Substitutions in a nanobody modelled against a carrier domain-containing protein from Pseudomonadota

Target sequence: MKTETMLIQILESVIGVKKVTGDTRFLDIGGNSLNLVEVLKQIKAKTGVAPSPRLFFDKTRSTVAALSAEIDTLREMSSAAAPVAG

Starting nanobody, numbered sequentially along the chain: DVQLVESGGGLVNPGGSLRLSCAASGRTSGIYAMGWFRQAPGKEREFVVAISRRGRSLDAVSLEGRFTISRDNAKNTVYLQINSLRPEDTAVYYCASRVNFRGSNVEDPGSWDYWGQGTLVTVSS

The predicted pose of the binder on its target:
Amino acid sequence: MKTETMLIQILESVIGVKKVTGDTRFLDIGGNSLNLVEVLKQIKAKTGVAPSPRLFFDKTRSTVAALSAEIDTLREMSSAAAPVAG
Amino acid sequence: DVQLVESGGGLVNPGGSLRLSCAASGRTSGIYAMGWFRQAPGKEREFVVAISRRGRSLDAVSLEGRFTISRDNAKNTVYLQINSLRPEDTAVYYCASRVNFRGSNVEDPGSWDYWGQGTLVTVSS
């Protein structure tokens, strides 16, 4: 499963929304500091890494695509090889 | 063992730019990430940027994208480009490398295995 697809599924499940795409920003779909806790927990459970919470509130870096790229980057820096997401 | 040597520090005017270099030598085949931290007087060492073996980069969100890392794999060298310099960027800049897996705490200095001795950047006020 691609990281972006995984993140969309987490966001839809935790926040309870359905129209999430790569261009969607976390705050624009009802993301907040409370539901971010569960989002980060699920990201960590599935990938072994978690982005900085501050990133989820950034004007330009909190899109699903940007967050997914950050997750992929963190996985590369936490392993000798870049694993396939999933 | 890995040895890291920084160069390129100096005195610069506000609004200017500077490029730092870090050359890695020794047992470099095990390095899977390299990065830059900085330490201003009286402050703790702070994460700036990092780059993976495959060239993906990550920067500290608080630094507003003014810091860019690049890598020359043929020379085992990474570069830090610092743009729009401000007096608060005055610090000793340290190069670091990750060889042992310590989890996802890339911004934690304690998760980095080898360090250079640092190069001073001074931005006039």

All structures and outcomes were computed rather than measured, so every effect on binding is a prediction.

Trial 1. With p.Arg56Tyr in CDR2 of the starting template, the modelled interaction got weaker. The arginine had lain against target Asp72, Thr73 and Glu76, forming a salt bridge with Glu76. The variant had no reliable pose, perhaps because neutral tyrosine could not replace that charge pairing.

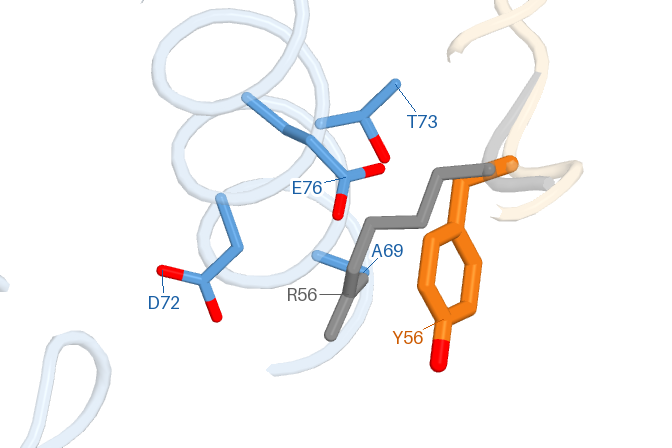
Position of p.Arg56Tyr near target Asp72, Thr73 and Glu76, with the old side chain gray, the new one orange and target residues blue. Each close-up shows one of several predicted models, with close polar atoms joined by dashes; the text counts only contacts that most of the models share.

Trial 2. Combining p.Tyr32Gln in CDR1 with p.Ser52Ile, p.Arg56Asn and p.Leu58His in CDR2 gave a large predicted loss. No dependable complex emerged. The changes removed both the serine hydroxyl and the arginine charge that had engaged target Glu76, a plausible cause, although no substitution was isolated.

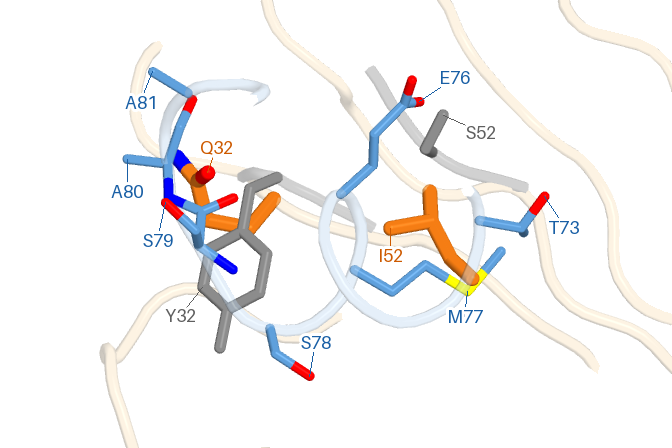
The p.Tyr32Gln and p.Ser52Ile side chains near target Glu76 to Ala80, with the variant laid onto the earlier pose.

Trial 3. The CDR3 substitution p.Ser104Pro was predicted to be harmless but brought no gain, and the template was kept. Serine had hydrogen-bonded to target Lys44 and rested on Val49, whereas proline only grazed target Gly48, Val49 and Ser78. That hydrogen bond therefore appeared dispensable.

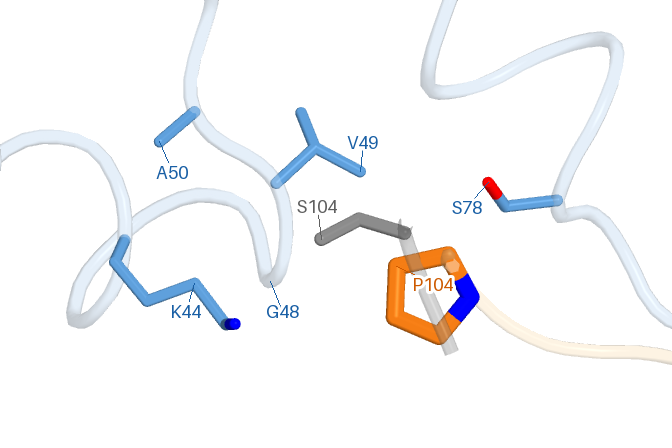
Position of p.Ser104Pro near target Lys44, Gly48, Val49 and Ser78.

Trial 4. A large predicted gain followed p.Glu107Tyr in CDR3, and the variant became the template. Glutamate had made no stable contact. Tyrosine packed against target Pro51, Ser52 and Leu74 and hydrogen-bonded to the backbone of that serine. Its ring probably suited the nonpolar proline and leucine better than a carboxylate did. Binder Arg56 also gained hydrogen bonds to target Thr73 and the Ala69 backbone.

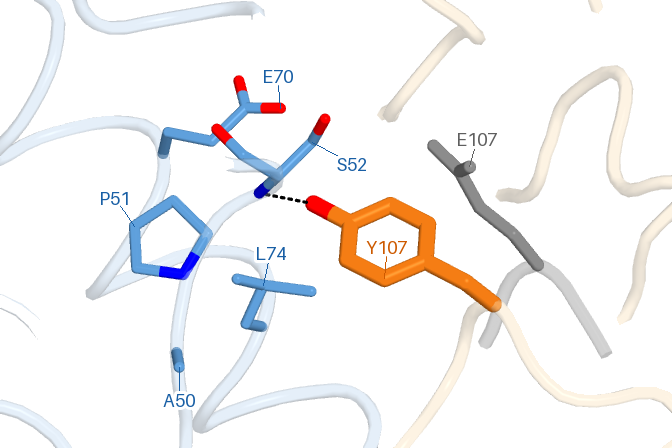
Position of p.Glu107Tyr near target Pro51, Ser52 and Leu74.

Trial 5. Together, p.Ala50Ser, p.Asp59Gly, p.Ser104Arg and p.Val106Thr were predicted to be very harmful, leaving the pose uncertain. Binder Ala50 and Val106 had both touched target Met77, and Asp59 had paired with target Arg61. Adding hydroxyls beside methionine, removing the salt bridge or placing arginine near target Lys44 could each have contributed.

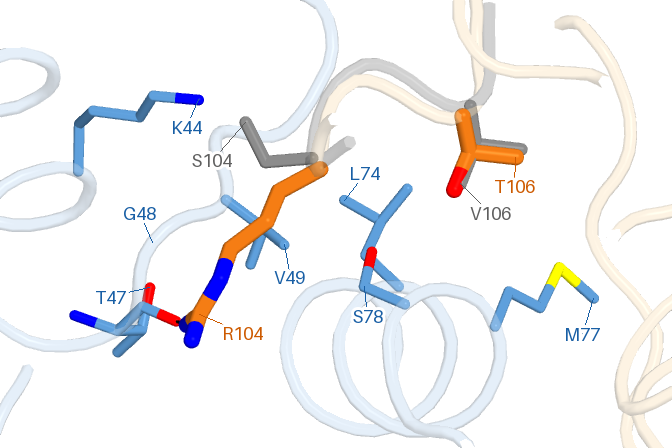
Positions of p.Ser104Arg and p.Val106Thr near target Lys44, Leu74 and Met77.

Trial 6. The CDR3 substitution p.Asn100Pro left the modelled interaction essentially unchanged and was not adopted here. Unlike asparagine, proline reached target Ala80. However, binder Tyr32 lost contact with target Met77 and Ser78, and binder Arg56 lost its bond to target Ala69, possibly offsetting the new packing.

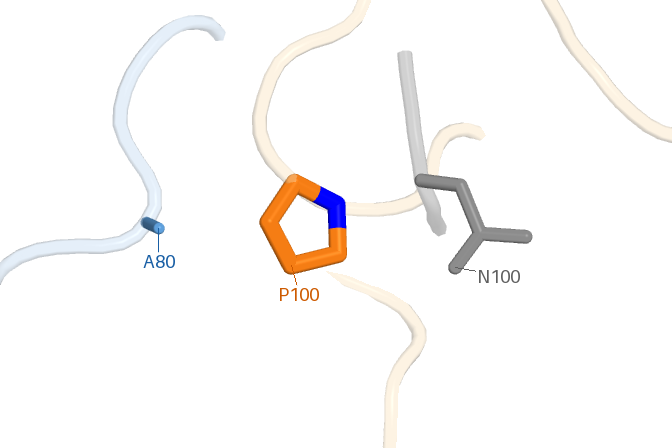
Position of p.Asn100Pro near target Ala80, with the old binder laid onto the new pose.

Trial 7. The variant carrying p.Tyr32Lys, p.Ser52Phe, p.Arg56Tyr and p.Ser104Tyr was far inferior by the score. It could not be placed with confidence. It included the substitution already unfavorable in trial 1, and phenylalanine removed another bond to target Glu76 while adding bulk beside Met77.

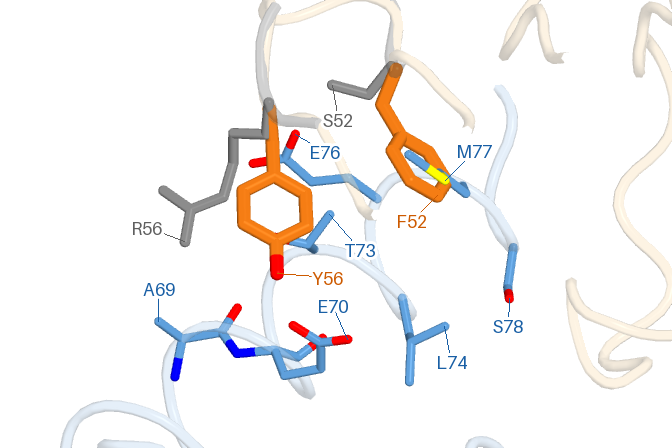
The p.Arg56Tyr and p.Ser52Phe side chains near target Thr73, Glu76 and Met77, with the variant laid onto the earlier pose.

Trial 8. With p.Tyr32Ala, p.Ala50Leu, p.Asp59Phe and p.Tyr107Gln, the modelled interaction got much weaker, and no reliable pose remained. The two tyrosines had covered target Met77 to Ala80 and the patch around Pro51. The salt bridge to target Arg61 was also removed, so several explanations were possible.

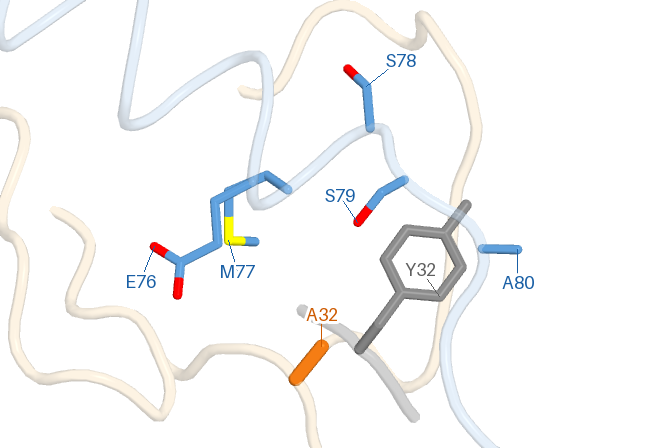
Position of p.Tyr32Ala near target Met77, Ser78, Ser79 and Ala80.

Trial 9. The set p.Ile51Val, p.Ser52Arg, p.Asp59Glu and p.Arg102Lys produced a large predicted loss. The binding arrangement became uncertain, although three changes were conservative. The exception replaced the small binder serine beside target Glu76 and Met77 with a long arginine, making crowding a reasonable but unproven explanation.

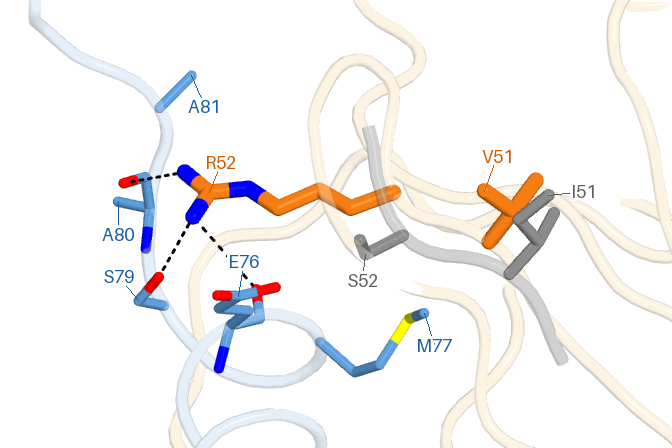
Positions of p.Ser52Arg and p.Ile51Val near target Glu76 and Met77.

Trial 10. The combination of p.Tyr32Pro, p.Leu58Val, p.Arg98Lys and p.Asn100Pro was superior by the score and became the template. Binder Val58 kept leucine's contacts with target Glu70, Leu74 and Met77 and added Thr73, while Pro100 reached target Ala80. Conversely, binder Pro32 made only glancing contact, Lys98 lacked arginine's bond to the target Met77 backbone, and Arg56 lost its bonds to target Ala69 and Thr73. These mixed changes did not clearly explain the gain.

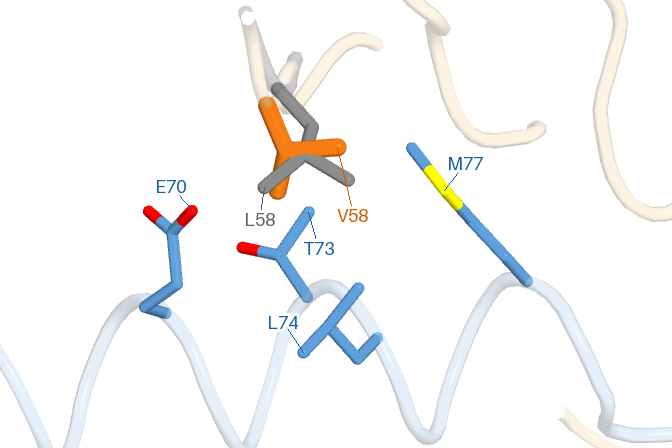
Position of p.Leu58Val near target Glu70, Thr73, Leu74 and Met77.

Trial 11. Introducing p.Ala33Val, p.Arg53Ile, p.Val58Arg and p.Gly103Tyr was predicted to be strongly harmful. The model gave no trustworthy pose. Binder Ala33 and Val58 had both rested on target Met77, and enlarging them, with a charge added at position 58, may have disrupted a close fit.

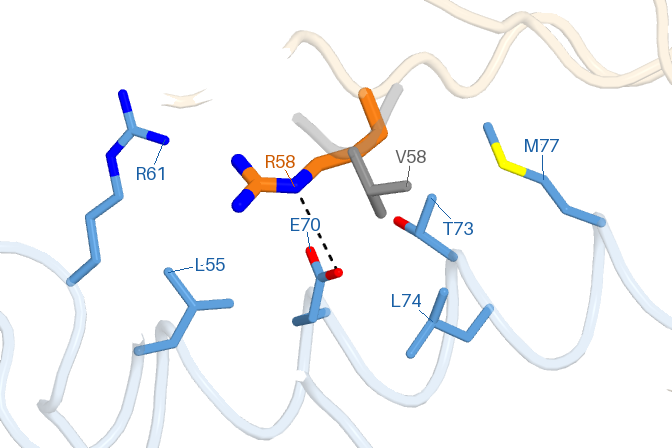
Position of p.Val58Arg near target Glu70, Thr73, Leu74 and Met77.

Trial 12. A large predicted loss accompanied p.Arg54Val, p.Val58Tyr, p.Pro100Gln and p.Ser104Asn. The complex was again poorly defined. Binder Arg54 had formed a salt bridge with target Glu76, which valine could not supply, and tyrosine may have been too bulky against the target helix. Their separate effects were unknown.

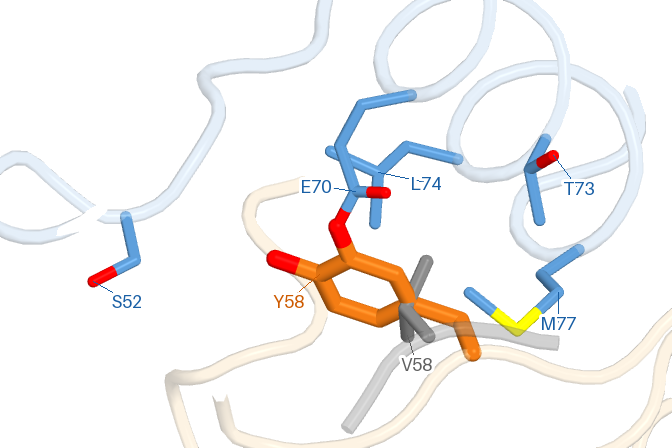
Position of p.Val58Tyr near target Glu70, Thr73, Leu74 and Met77.

Trial 13. With p.Ser52Thr, p.Phe101Gly, p.Tyr107Glu and p.Asp113Ser, the modelled interaction got far weaker. Binder Thr52 preserved the bond to target Glu76, Gly101 gained a backbone hydrogen bond with target Ser78, and position 113 stayed without stable contact. Binder Glu107, however, barely reached target Ser52, a likely cause given trial 4. The salt bridge from binder Arg54 and the packing of Val106 on target Met77 also disappeared.

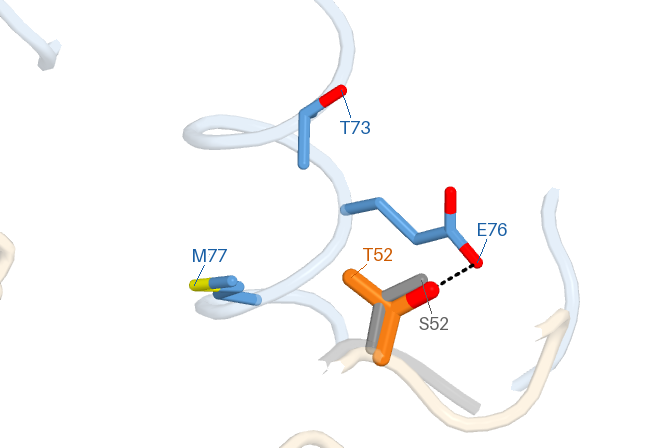
Position of p.Ser52Thr near target Thr73, Glu76 and Met77.

Trial 14. The set p.Ser29Asn, p.Met34Thr, p.Ser52Thr and p.Phe101Ser was predicted to be helpful and became the template. Neither CDR1 position, 29 or 34, made steady contact before or after. Binder Thr52 retained serine's contacts with target Glu76 and Met77. Binder Ser101 formed a backbone-to-backbone hydrogen bond with target Ser78, and Pro100 additionally reached target Ser79. Since glycine had made the same bond, a small residue at 101 may have let the chains approach, although its contribution was not isolated.

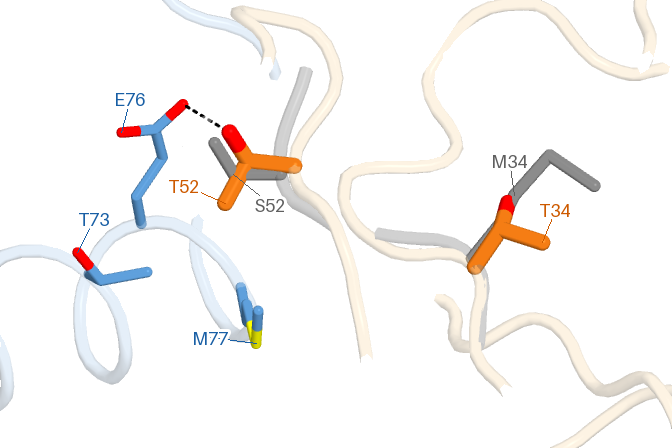
Positions of p.Ser52Thr and p.Met34Thr, shown with target Thr73, Glu76 and Met77.

Trial 15. On its own, p.Tyr107Glu was far inferior by the score. Packing on target Pro51, Ser52 and Leu74 and the backbone hydrogen bond gave way to a marginal contact with that serine. This mirrored trial 4 and suggested that the same substitution could account for much of the loss in trial 13.

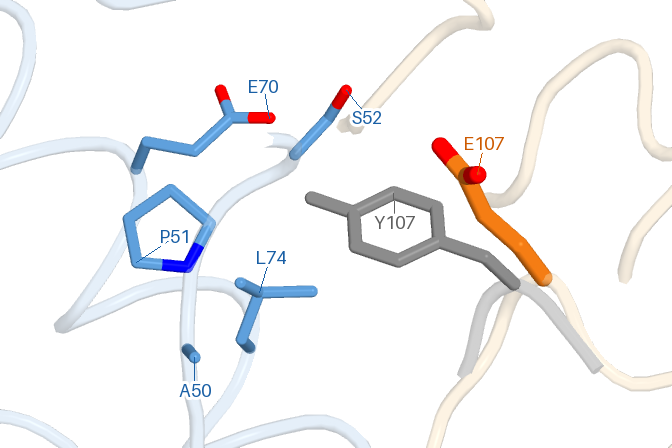
Position of p.Tyr107Glu near target Pro51, Ser52 and Leu74.

Trial 16. The substitutions p.Ala33Trp, p.Arg54Gln, p.Asp59Asn and p.Gly103Tyr together caused a large predicted loss, with no dependable pose. Large rings replaced the alanine against target Met77 and the glycine whose backbone had bonded to target Lys44. Charges facing target Glu76 and Arg61 were also neutralized, so crowding and lost attraction were both plausible.

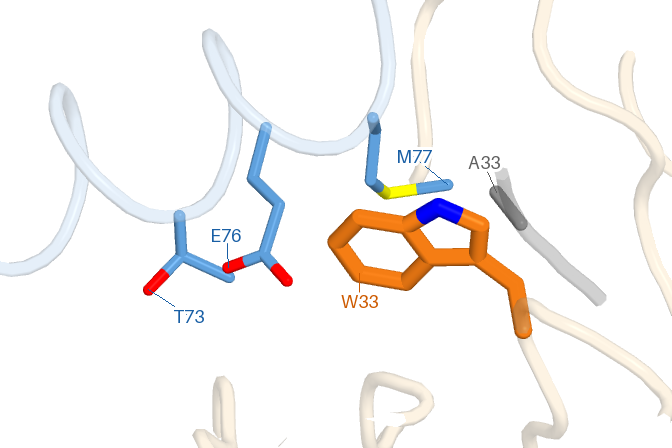
Position of p.Ala33Trp near target Thr73, Glu76 and Met77.

Trial 17. Under p.Thr52Ser, p.Val58Ile, p.Pro100Asn and p.Ser101Phe, the modelled interaction weakened greatly. Binder Ser52 still bonded to target Glu76, and Ile58 matched valine's contacts. Binder Asn100 lost proline's packing, while Phe101 lay against target Ser78 to Ala80 without the backbone bond. Binder Gly103 lost its bond to target Lys44, although Ser104 gained one. The CDR3 rearrangement was a possible cause, but the substitutions were not separated.

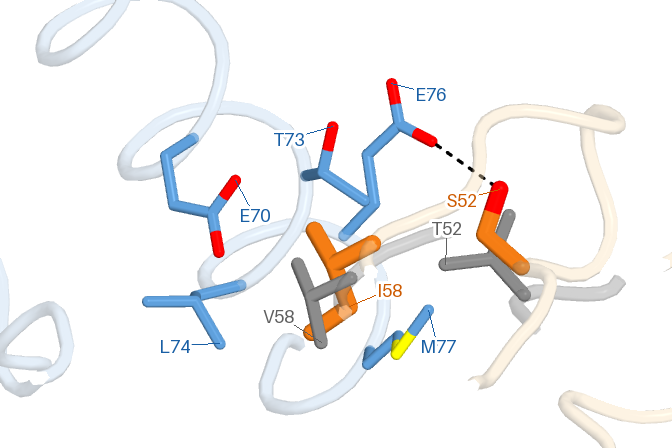
Positions of p.Val58Ile and p.Thr52Ser near target Thr73, Leu74, Glu76 and Met77.

Trial 18. The single substitution p.Thr52Lys was predicted to be very harmful. Threonine had hydrogen-bonded to target Glu76 and packed on Met77, whereas the lysine variant had no reliable pose. Although lysine could in principle pair with glutamate, the site appeared to need a short hydroxyl-bearing side chain, consistent with the losses in combinations containing isoleucine, phenylalanine or arginine there.

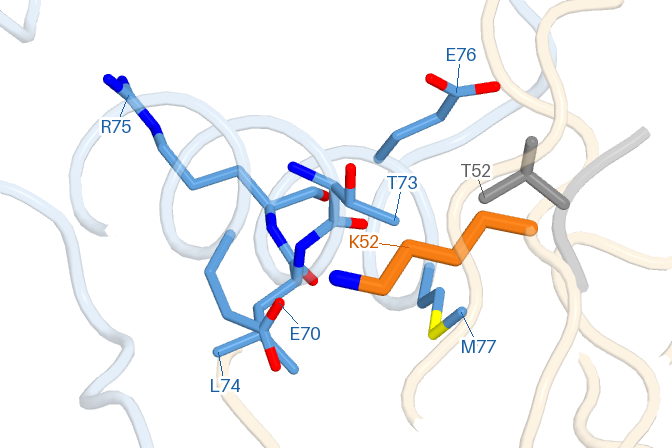
The p.Thr52Lys side chain near target Glu76 and Met77, with the variant laid onto the earlier pose.

The best design was the template from trial 14, which accumulated the substitutions of trials 4, 10 and 14. It was far superior to the start by the score, with a confidently predicted interface.

Final sequence: DVQLVESGGGLVNPGGSLRLSCAASGRTNGIPATGWFRQAPGKEREFVVAITRRGRSVDAVSLEGRFTISRDNAKNTVYLQINSLRPEDTAVYYCASKVPSRGSNVYDPGSWDYWGQGTLVTVSS

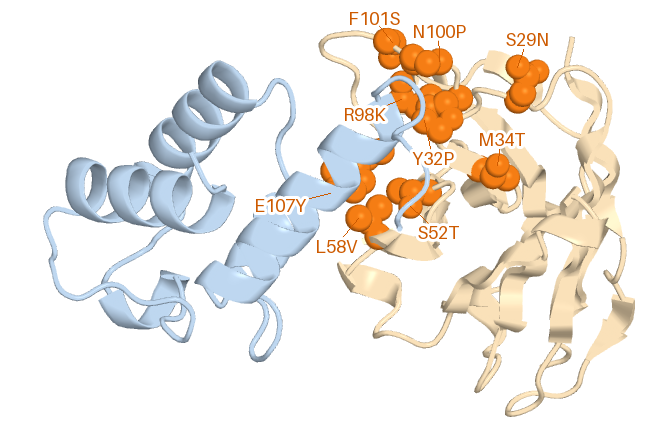
The whole final complex, with the target pale blue, the binder pale orange and side chains differing from the start as orange spheres.

Overall, the predictions favored a close fit to the target helix spanning Glu70 to Ser78. The clearest preference was for binder Tyr107, whose ring covered target Pro51 and Leu74 beside a hydrogen bond to the target Ser52 backbone. Target Glu76 was best served by threonine or serine at binder position 52 and arginine at 56. Compact nonpolar residues at binder positions 33, 50, 58 and 106 surrounded target Met77, and binder Asp59 paired with target Arg61. Binder Pro100 and a small residue at 101 suited target Ser78 to Ala80. Support for these last three features came from contacts and combined substitutions only.

The predictions most directly disfavored glutamate at binder position 107, lysine at 52 and tyrosine at 56. Less certainly, they argued against bulky or charged residues crowding target Met77 and against removing the charge at binder position 59.